The binder covers a surface made mostly of loops, where acidic side chains mix with aromatic ones, on a plasmid pRiA4b ORF-3 family protein from an ANME-2 cluster archaeon. Nothing here was measured: every structure and outcome is a prediction.

Target sequence: MEDEKVYMFKAALKHRKKSWFHIEIMGNQTLGDFDYIMREAFNHDIWDHLSEFFSGRAWKSKGYGEIDPDGGGSGSKKLIYQLALSEGDKLEYVYDFGDDIQHVITLESIAEPENEVEYPRIISRNKTR

Starting binder, a helical miniprotein of 63 residues: MREGYSEEVREDIARARSKMSPAQRERFEILLDAAEEAGEPMTIKAVKRIVRRARREVAEAER

Co-folded model of the target and the binder:
Amino acid sequence: MEDEKVYMFKAALKHRKKSWFHIEIMGNQTLGDFDYIMREAFNHDIWDHLSEFFSGRAWKSKGYGEIDPDGGGSGSKKLIYQLALSEGDKLEYVYDFGDDIQHVITLESIAEPENEVEYPRIISRNKTR
Amino acid sequence: MREGYSEEVREDIARARSKMSPAQRERFEILLDAAEEAGEPMTIKAVKRIVRRARREVAEAER
């Protein structure tokens, strides 16, 4: 079942792609959960600013709804498997609508979960040397 | 002039304006005025939601 699979994404700052991470998240987890781990990975403020995931290019493609860490926002409850992504598909993510900090997120693989692992998690990052 | 808003909100509005294109700024001002006329509480989050709408509407117009 796709809701019980692990989705591995590569997430990178759109205008500084050397700043990237591999992130794993379960299909039955939410875009709110994804937002949280994105903020942790990129050292964004986890309690401040709004964010949004887009099915393609930021602002131009369908947005899944804003995400507010304090609750509210229509985007936080959508489930990863419900996005119906295939390997190679790309999303874009904006943190802070004022600063418009854009990220590209590529789905690289879908696999079975590992025993006794908590998701979501950051599993690697760019080692610039 | 948004004289009735808190200093924090006025500063956030000024920051938002400085980061927008001319088209986005024009749309932002229209939406901000409409929210004020409707009597909506102007919080930091309200400002950010107005910024989102302005960016979205300009992007749609540019398609």
């Amino acid at each position: 079942m796709e809701d019980e699979k692990v989705y591995m994404f590569k997430a990178a700052l759109k205008h500084r792609k050397k700043s990237w991470f591999h992130i794993e998240i379960m299909g039955n987890q939410t875009l709110g959960d994804f937002d949280y781990i994105m903020r942790e990975a990129f050292n964004h403020d986890i309690w401040d600013h709004l964010s949004e995931f887009f099915s393609g290019r930021a602002w131009k493609s369908k947005g899944y709804g804003e995400i507010d860490p304090d609750g509210g926002g229509s985007g936080s409850k959508k489930l990863i498997y419900q996005l119906a992504l295939s390997e190679g598909d790309k999303l874009e993510y904006v943190y802070d609508f004022g600063d418009d900090i854009q990220h590209v997120i590529t789905l690289e693989s879908i696999a079975e979960p590992e025993n006794e692992v908590e998701y979501p998690r950051i599993i690697s990052r760019n080692k610039t040397r | 002039m948004r004289e009735g808003y808190s200093e924090e909100v006025r500063e956030d509005i000024a920051r938002a304006r400085s980061k927008m294109s001319p088209a986005q700024r024009e749309r932002f001002e229209i939406l901000l005025d409409a929210a004020e006329e409707a009597g909506e509480p102007m919080t930091i989050k309200a400002v950010k939601r107005i910024v989102r709408r302005a960016r979205r509407e300009v992007a749609e117009a540019e398609r």

The target's site includes the loop from W47 to L50, strand residues E52 and F54, the pair W59 and K60, an acidic cluster of E66, D68 and D70, and the loop from D96 to D100. Each mutant is made from and compared with the incumbent, the best design so far.

## Mutant 1

The starting binder cannot be placed reliably on the target, so its contacts are unknown. What does E7P + R56L, in its first and third helices, do?

Result: Predicted affinity rises sharply, and this mutant becomes the incumbent. L56 rests against target W59, while P7 makes no lasting contact. Leucine plausibly offers the indole ring a good nonpolar partner, but the two edits' contributions cannot be separated.

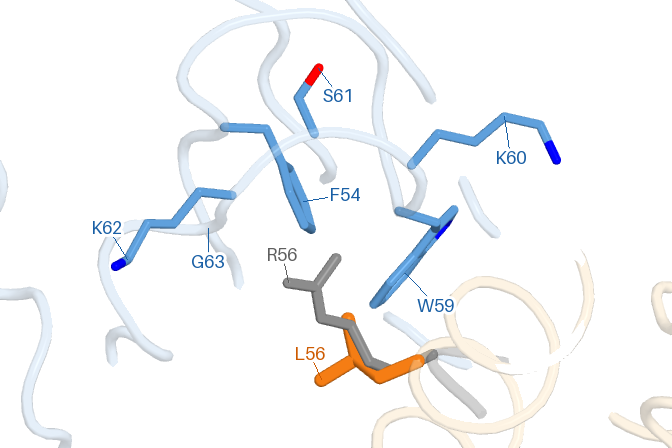
R56L, with the old side chain gray, the new one orange and target residues, including F54, W59 and K60, blue. Throughout, dashed lines are the polar contacts of just the one model drawn; the description keeps to bonds found in a majority of the models.

## Mutant 2

Binder R55, in helix 3, lies against target W59, forms a salt bridge with D100 and hydrogen-bonds to the backbone of F97 and G98. How does R55Y fare?

Result: The edit is predicted to impair binding and is dropped. Tyrosine keeps only the W59 contact. It probably cannot replace a guanidinium group, which supplies both a positive charge and several hydrogen-bond donors.

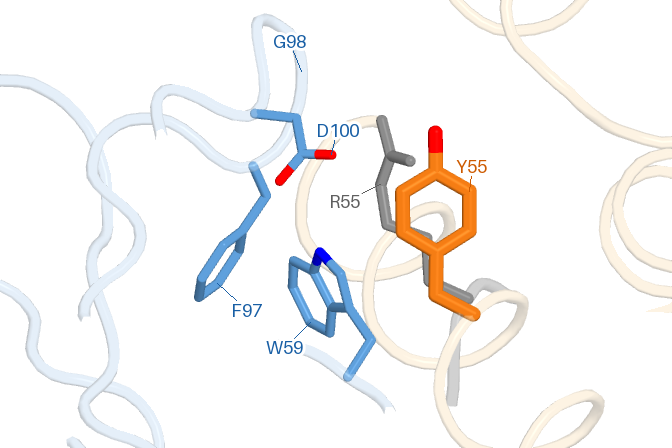
R55Y beside target W59, F97, G98 and D100.

## Mutant 3

Neither binder R17, in helix 1, nor S21, in a loop, touches the target consistently. What follows from R17M + S21T?

Result: The pair is predicted to be helpful, and both edits are carried forward. Neither new residue engages the target, so the contacts do not explain the gain.

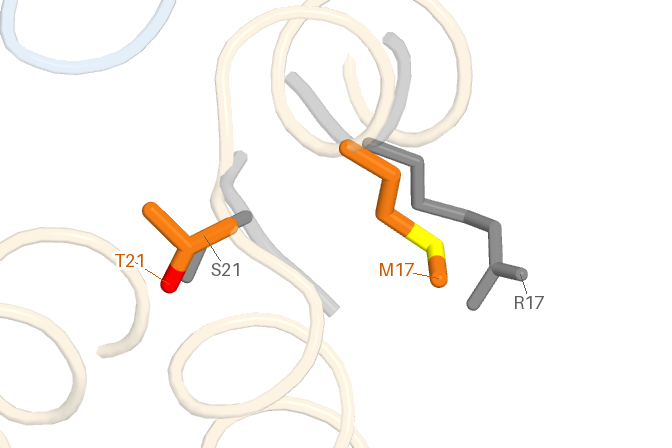
R17M + S21T, with no target residue near enough to draw.

## Mutant 4

Binder E29, in helix 2, has no regular partner on the target. What is the effect of E29V?

Result: The edit is predicted to be harmless, but brings no gain, and the incumbent stays. Valine also lacks a partner, which may be why removing the charge matters little.

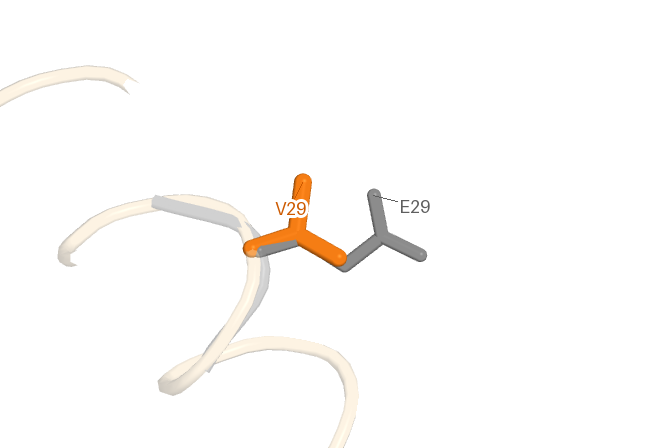
E29V, with no target residue in drawing range.

## Mutant 5

Binder K48, in helix 3, forms a salt bridge with target D96 and leans on F97 and G98. What happens with K48Q?

Result: Predicted affinity rises, and Q48 joins the incumbent. Glutamine nestles among target H49, L50, D96 and F97, hydrogen-bonding to D96 and the backbone of L50 and F97. Its amide both donates and accepts hydrogen bonds, which likely lets it link the two loops better than lysine, a donor only. Elsewhere, binder D12 gains a hydrogen bond to target H49, binder K19 a salt bridge to D99, and binder I44 a contact with D48.

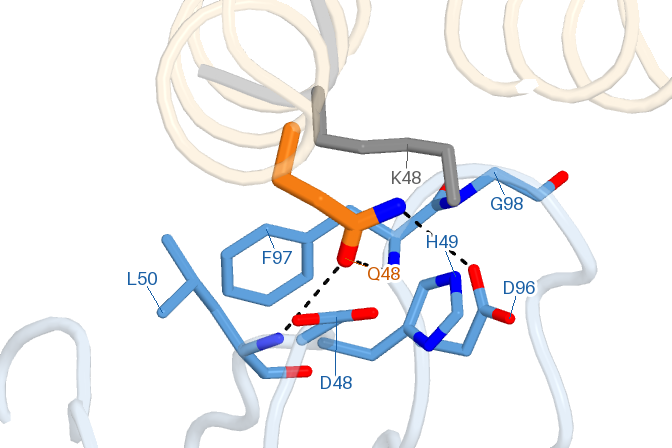
K48Q among target H49, L50, D96 and F97.

## Mutant 6

Binder Q48 now links the target loops bearing L50 and F97. How does Q48W compare?

Result: The mutant is inferior by the score, so glutamine remains. Tryptophan touches target F97 and G98 without the hydrogen bonds, and binder D12, A16 and K19 lose their respective contacts with target H49, G98 and D99. The ring seems too bulky to sit where the amide does.

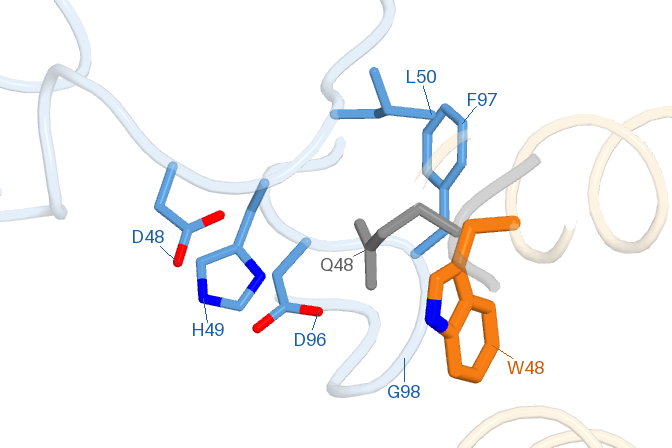
Q48W with target H49, L50, F97 and G98.

## Mutant 7

The binder's terminal residue, R63, only grazes target K60. Does R63Q change anything?

Result: Predicted affinity holds about level, and the edit is not kept. Glutamine brushes K60 just as lightly, suggesting that the two positive charges were scarcely interacting.

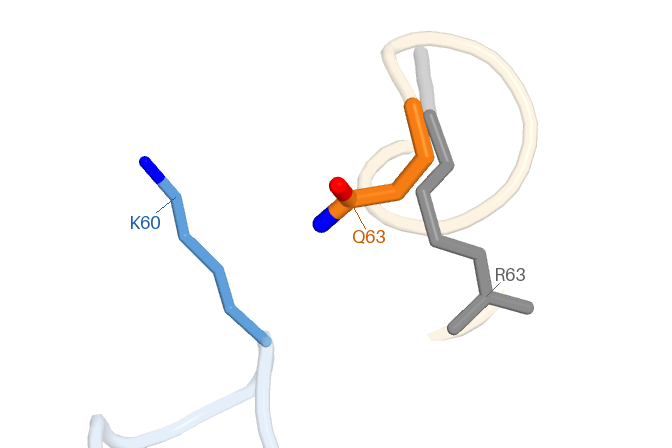
R63Q near target K60.

## Mutant 8

Binder V51, in helix 3, sits against target F97. What does V51T do?

Result: The edit is predicted to be tolerated, with no advantage over the incumbent. Threonine keeps the F97 contact, probably because it shares valine's size and branched shape despite its hydroxyl group.

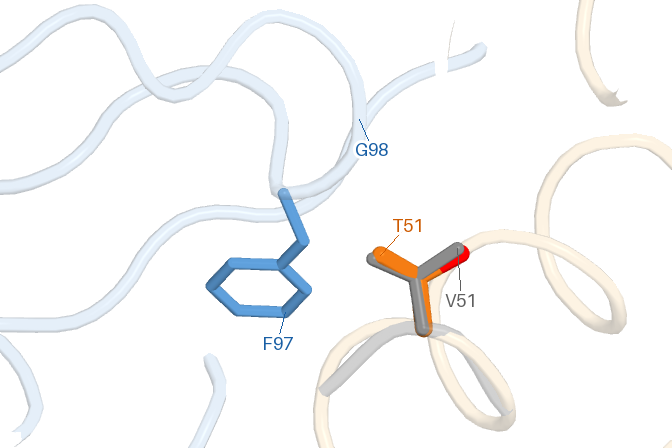
V51T beside target F97 and G98.

## Mutant 9

Binder R25, in helix 2, has no persistent target contact, while V51 meets target F97. What comes of R25Q + V51T?

Result: Predicted binding is essentially unchanged, and neither edit is retained. T51 still meets F97, and Q25 finds no partner. The salt bridge from binder R15 to target D99 and the contact of binder R49 with target L50 disappear, apparently at little cost.

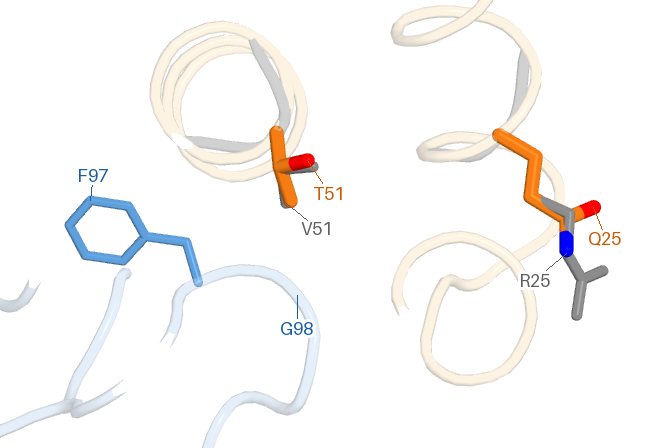
R25Q + V51T, with target F97 and G98.

## Mutant 10

With binder V51 against target F97 and binder R63 skimming K60, how does the combination V51T + R63Q behave?

Result: Together, as separately, the edits are predicted to be harmless, and the incumbent stands. T51 holds on to F97, Q63 has no stable contact, and binder R49 again leaves target L50. That last contact appears dispensable.

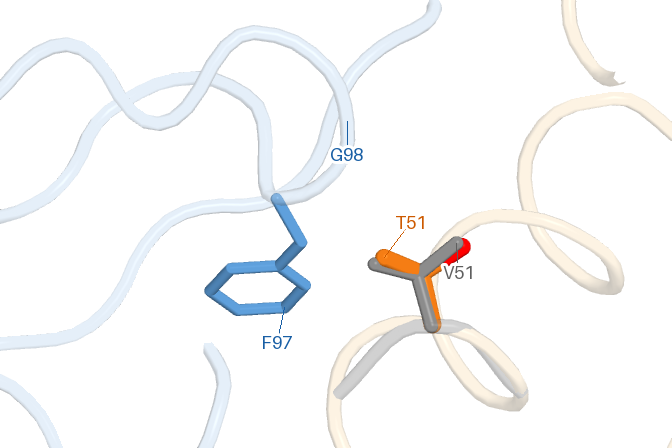
V51T next to target F97 and G98.

## Mutant 11

In helix 3, binder R49 lies along target L50 and E66 and forms salt bridges with E66 and D68, while binder A59 just reaches target W59. What is the outcome of R49K + A59G?

Result: Predicted affinity falls, and both edits are discarded. K49 touches L50 and E66 without either salt bridge, and G59 has no lasting contact. Binder R52 gains a salt bridge to target E66, but binder E60 comes near the like-charged target D100. Poorer charge pairing or glycine's tendency to loosen helices could be responsible.

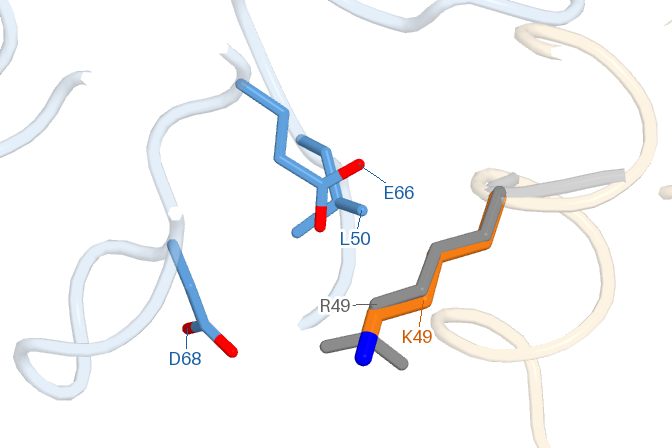
R49K with target L50, E66 and D68.

## Mutant 12

Binder V51 contacts target F97, and binder R55 engages W59, D100 and the backbone of F97 and G98. How does V51L + R55V fare?

Result: The pair is predicted to be very damaging and is rejected. L51 still touches F97, but V55 keeps only W59. Binder K19, I44 and R49 also lose contacts, though R52 gains a salt bridge to target E66. Losing arginine's polar bonds is a likely cause, as with R55Y, although the larger leucine may contribute.

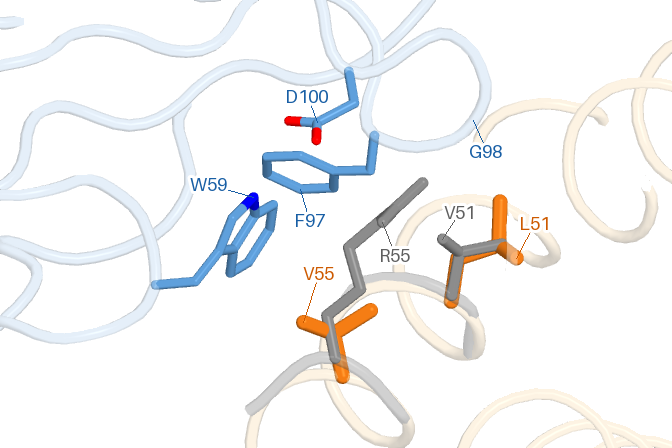
V51L + R55V beside target W59, F97, G98 and D100.

## Mutant 13

Binder V51 rests on target F97, and binder A59 hardly meets the target's W59. What does V51H + A59W do?

Result: Predicted affinity falls steeply, leaving the incumbent in place. H51 touches target F97 and G98, and the new tryptophan lies against target W59, K60 and S61. Binder K19 gains a hydrogen bond to the target's D99 backbone, while binder D12 loses its bond to H49. Either larger side chain might shift the binder's seating, so added contact need not mean a better fit.

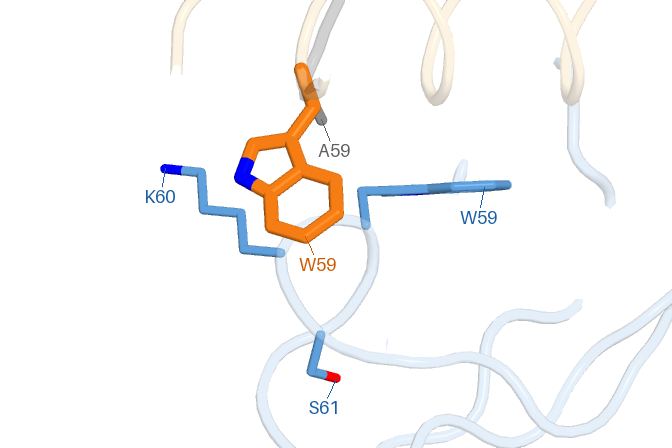
Binder edit A59W with target W59, K60 and S61.

## Mutant 14

Binder Q48 hydrogen-bonds to target L50, D96 and F97, and binder R63 brushes K60. What happens with Q48N + R63K?

Result: The mutant is about equal by the score and is not adopted. Asparagine preserves those hydrogen bonds, suggesting that the amide matters more than its reach, and K63 still grazes K60. Binder R49 loses its salt bridges to target E66 and D68, so their loss alone may not explain mutant 11.

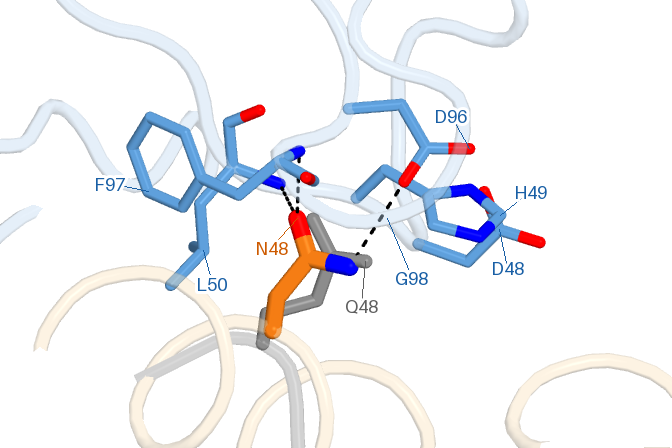
Q48N among target H49, L50, D96 and F97.

## Mutant 15

Binder Q48 bridges two target loops, and binder L56 lies on target W59. What is the effect of Q48Y + L56M?

Result: These edits are predicted to impair binding severely, and neither is kept. M56 stays on W59 and binder A59 gains contact with target K60, but Y48 touches only G98. Binder D12, A16 and I44 lose contacts. The resemblance to Q48W points to the loss of the amide, though methionine's share is unknown.

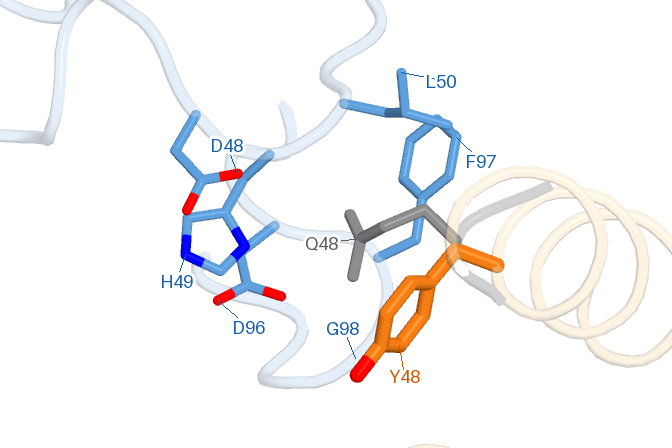
Q48Y with target H49, L50, F97 and G98.

## Mutant 16

Binder A16, in helix 1, sits against target G98. Binder R52, in helix 3, forms a salt bridge with target E52 and touches W59 and F97. How does A16K + R52K compare?

Result: The pair is predicted to be very harmful and is set aside. Both lysines keep the old partners, K52 adds a salt bridge to target E66, and binder Q48 gains a hydrogen bond to H49. However, binder D12 and I44 lose their contacts with target H49 and D48. Crowding at position 16 or the loss of arginine's flat group beside the rings might matter, but the contacts do not clearly explain so large a drop.

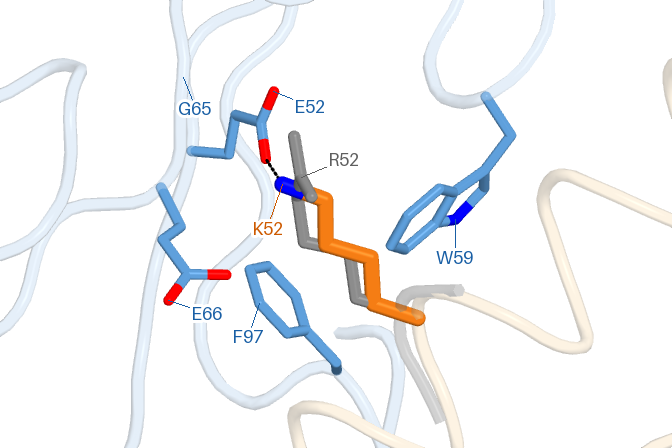
R52K with target E52, W59, E66 and F97.

## What the target wants

The best design carries E7P + R17M + S21T + K48Q + R56L. It is far superior to the start by the score, and its interface is predicted with confidence.

Final sequence: MREGYSPEVREDIARAMSKMTPAQRERFEILLDAAEEAGEPMTIKAVQRIVRRARLEVAEAER

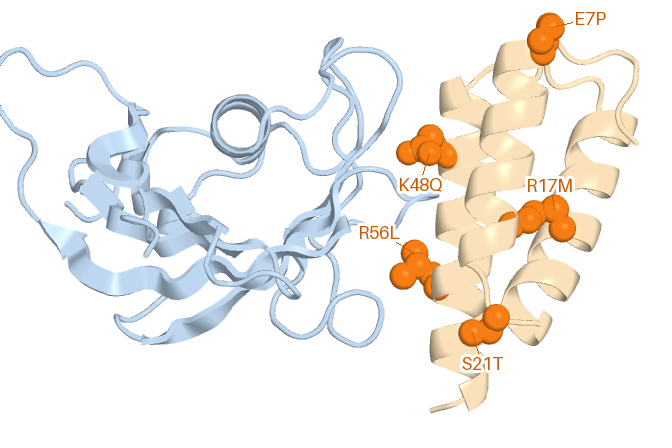
The final complex, with the target pale blue, the binder pale orange and side chains that differ from the start as orange spheres.

The predictions favor an interface carried by binder helix 3. Position 48 suits an amide, glutamine or asparagine, that bonds to target D96 and the backbone of L50 and F97. Position 55 suits arginine, which pairs with target D100 and grips the neighboring backbone. A small branched residue at 51, valine or threonine, fits against target F97. Leucine at 56 and arginine at 52, both against target W59, are also favored, though neither is tested alone.

Around this core, binder K45 and R49 face the target's acidic cluster, and R15 and K19 pair with target D99, although some of these salt bridges appear expendable. The hydrogen bond from binder D12 to target H49 looks worth preserving, since several inferior mutants lose it.

The predictions argue against aromatic rings at binder position 48 and against replacing R55. More tentatively, because the evidence comes from paired edits, they disfavor larger side chains at 16 and 51, lysine at 49 or 52, and glycine or tryptophan at 59.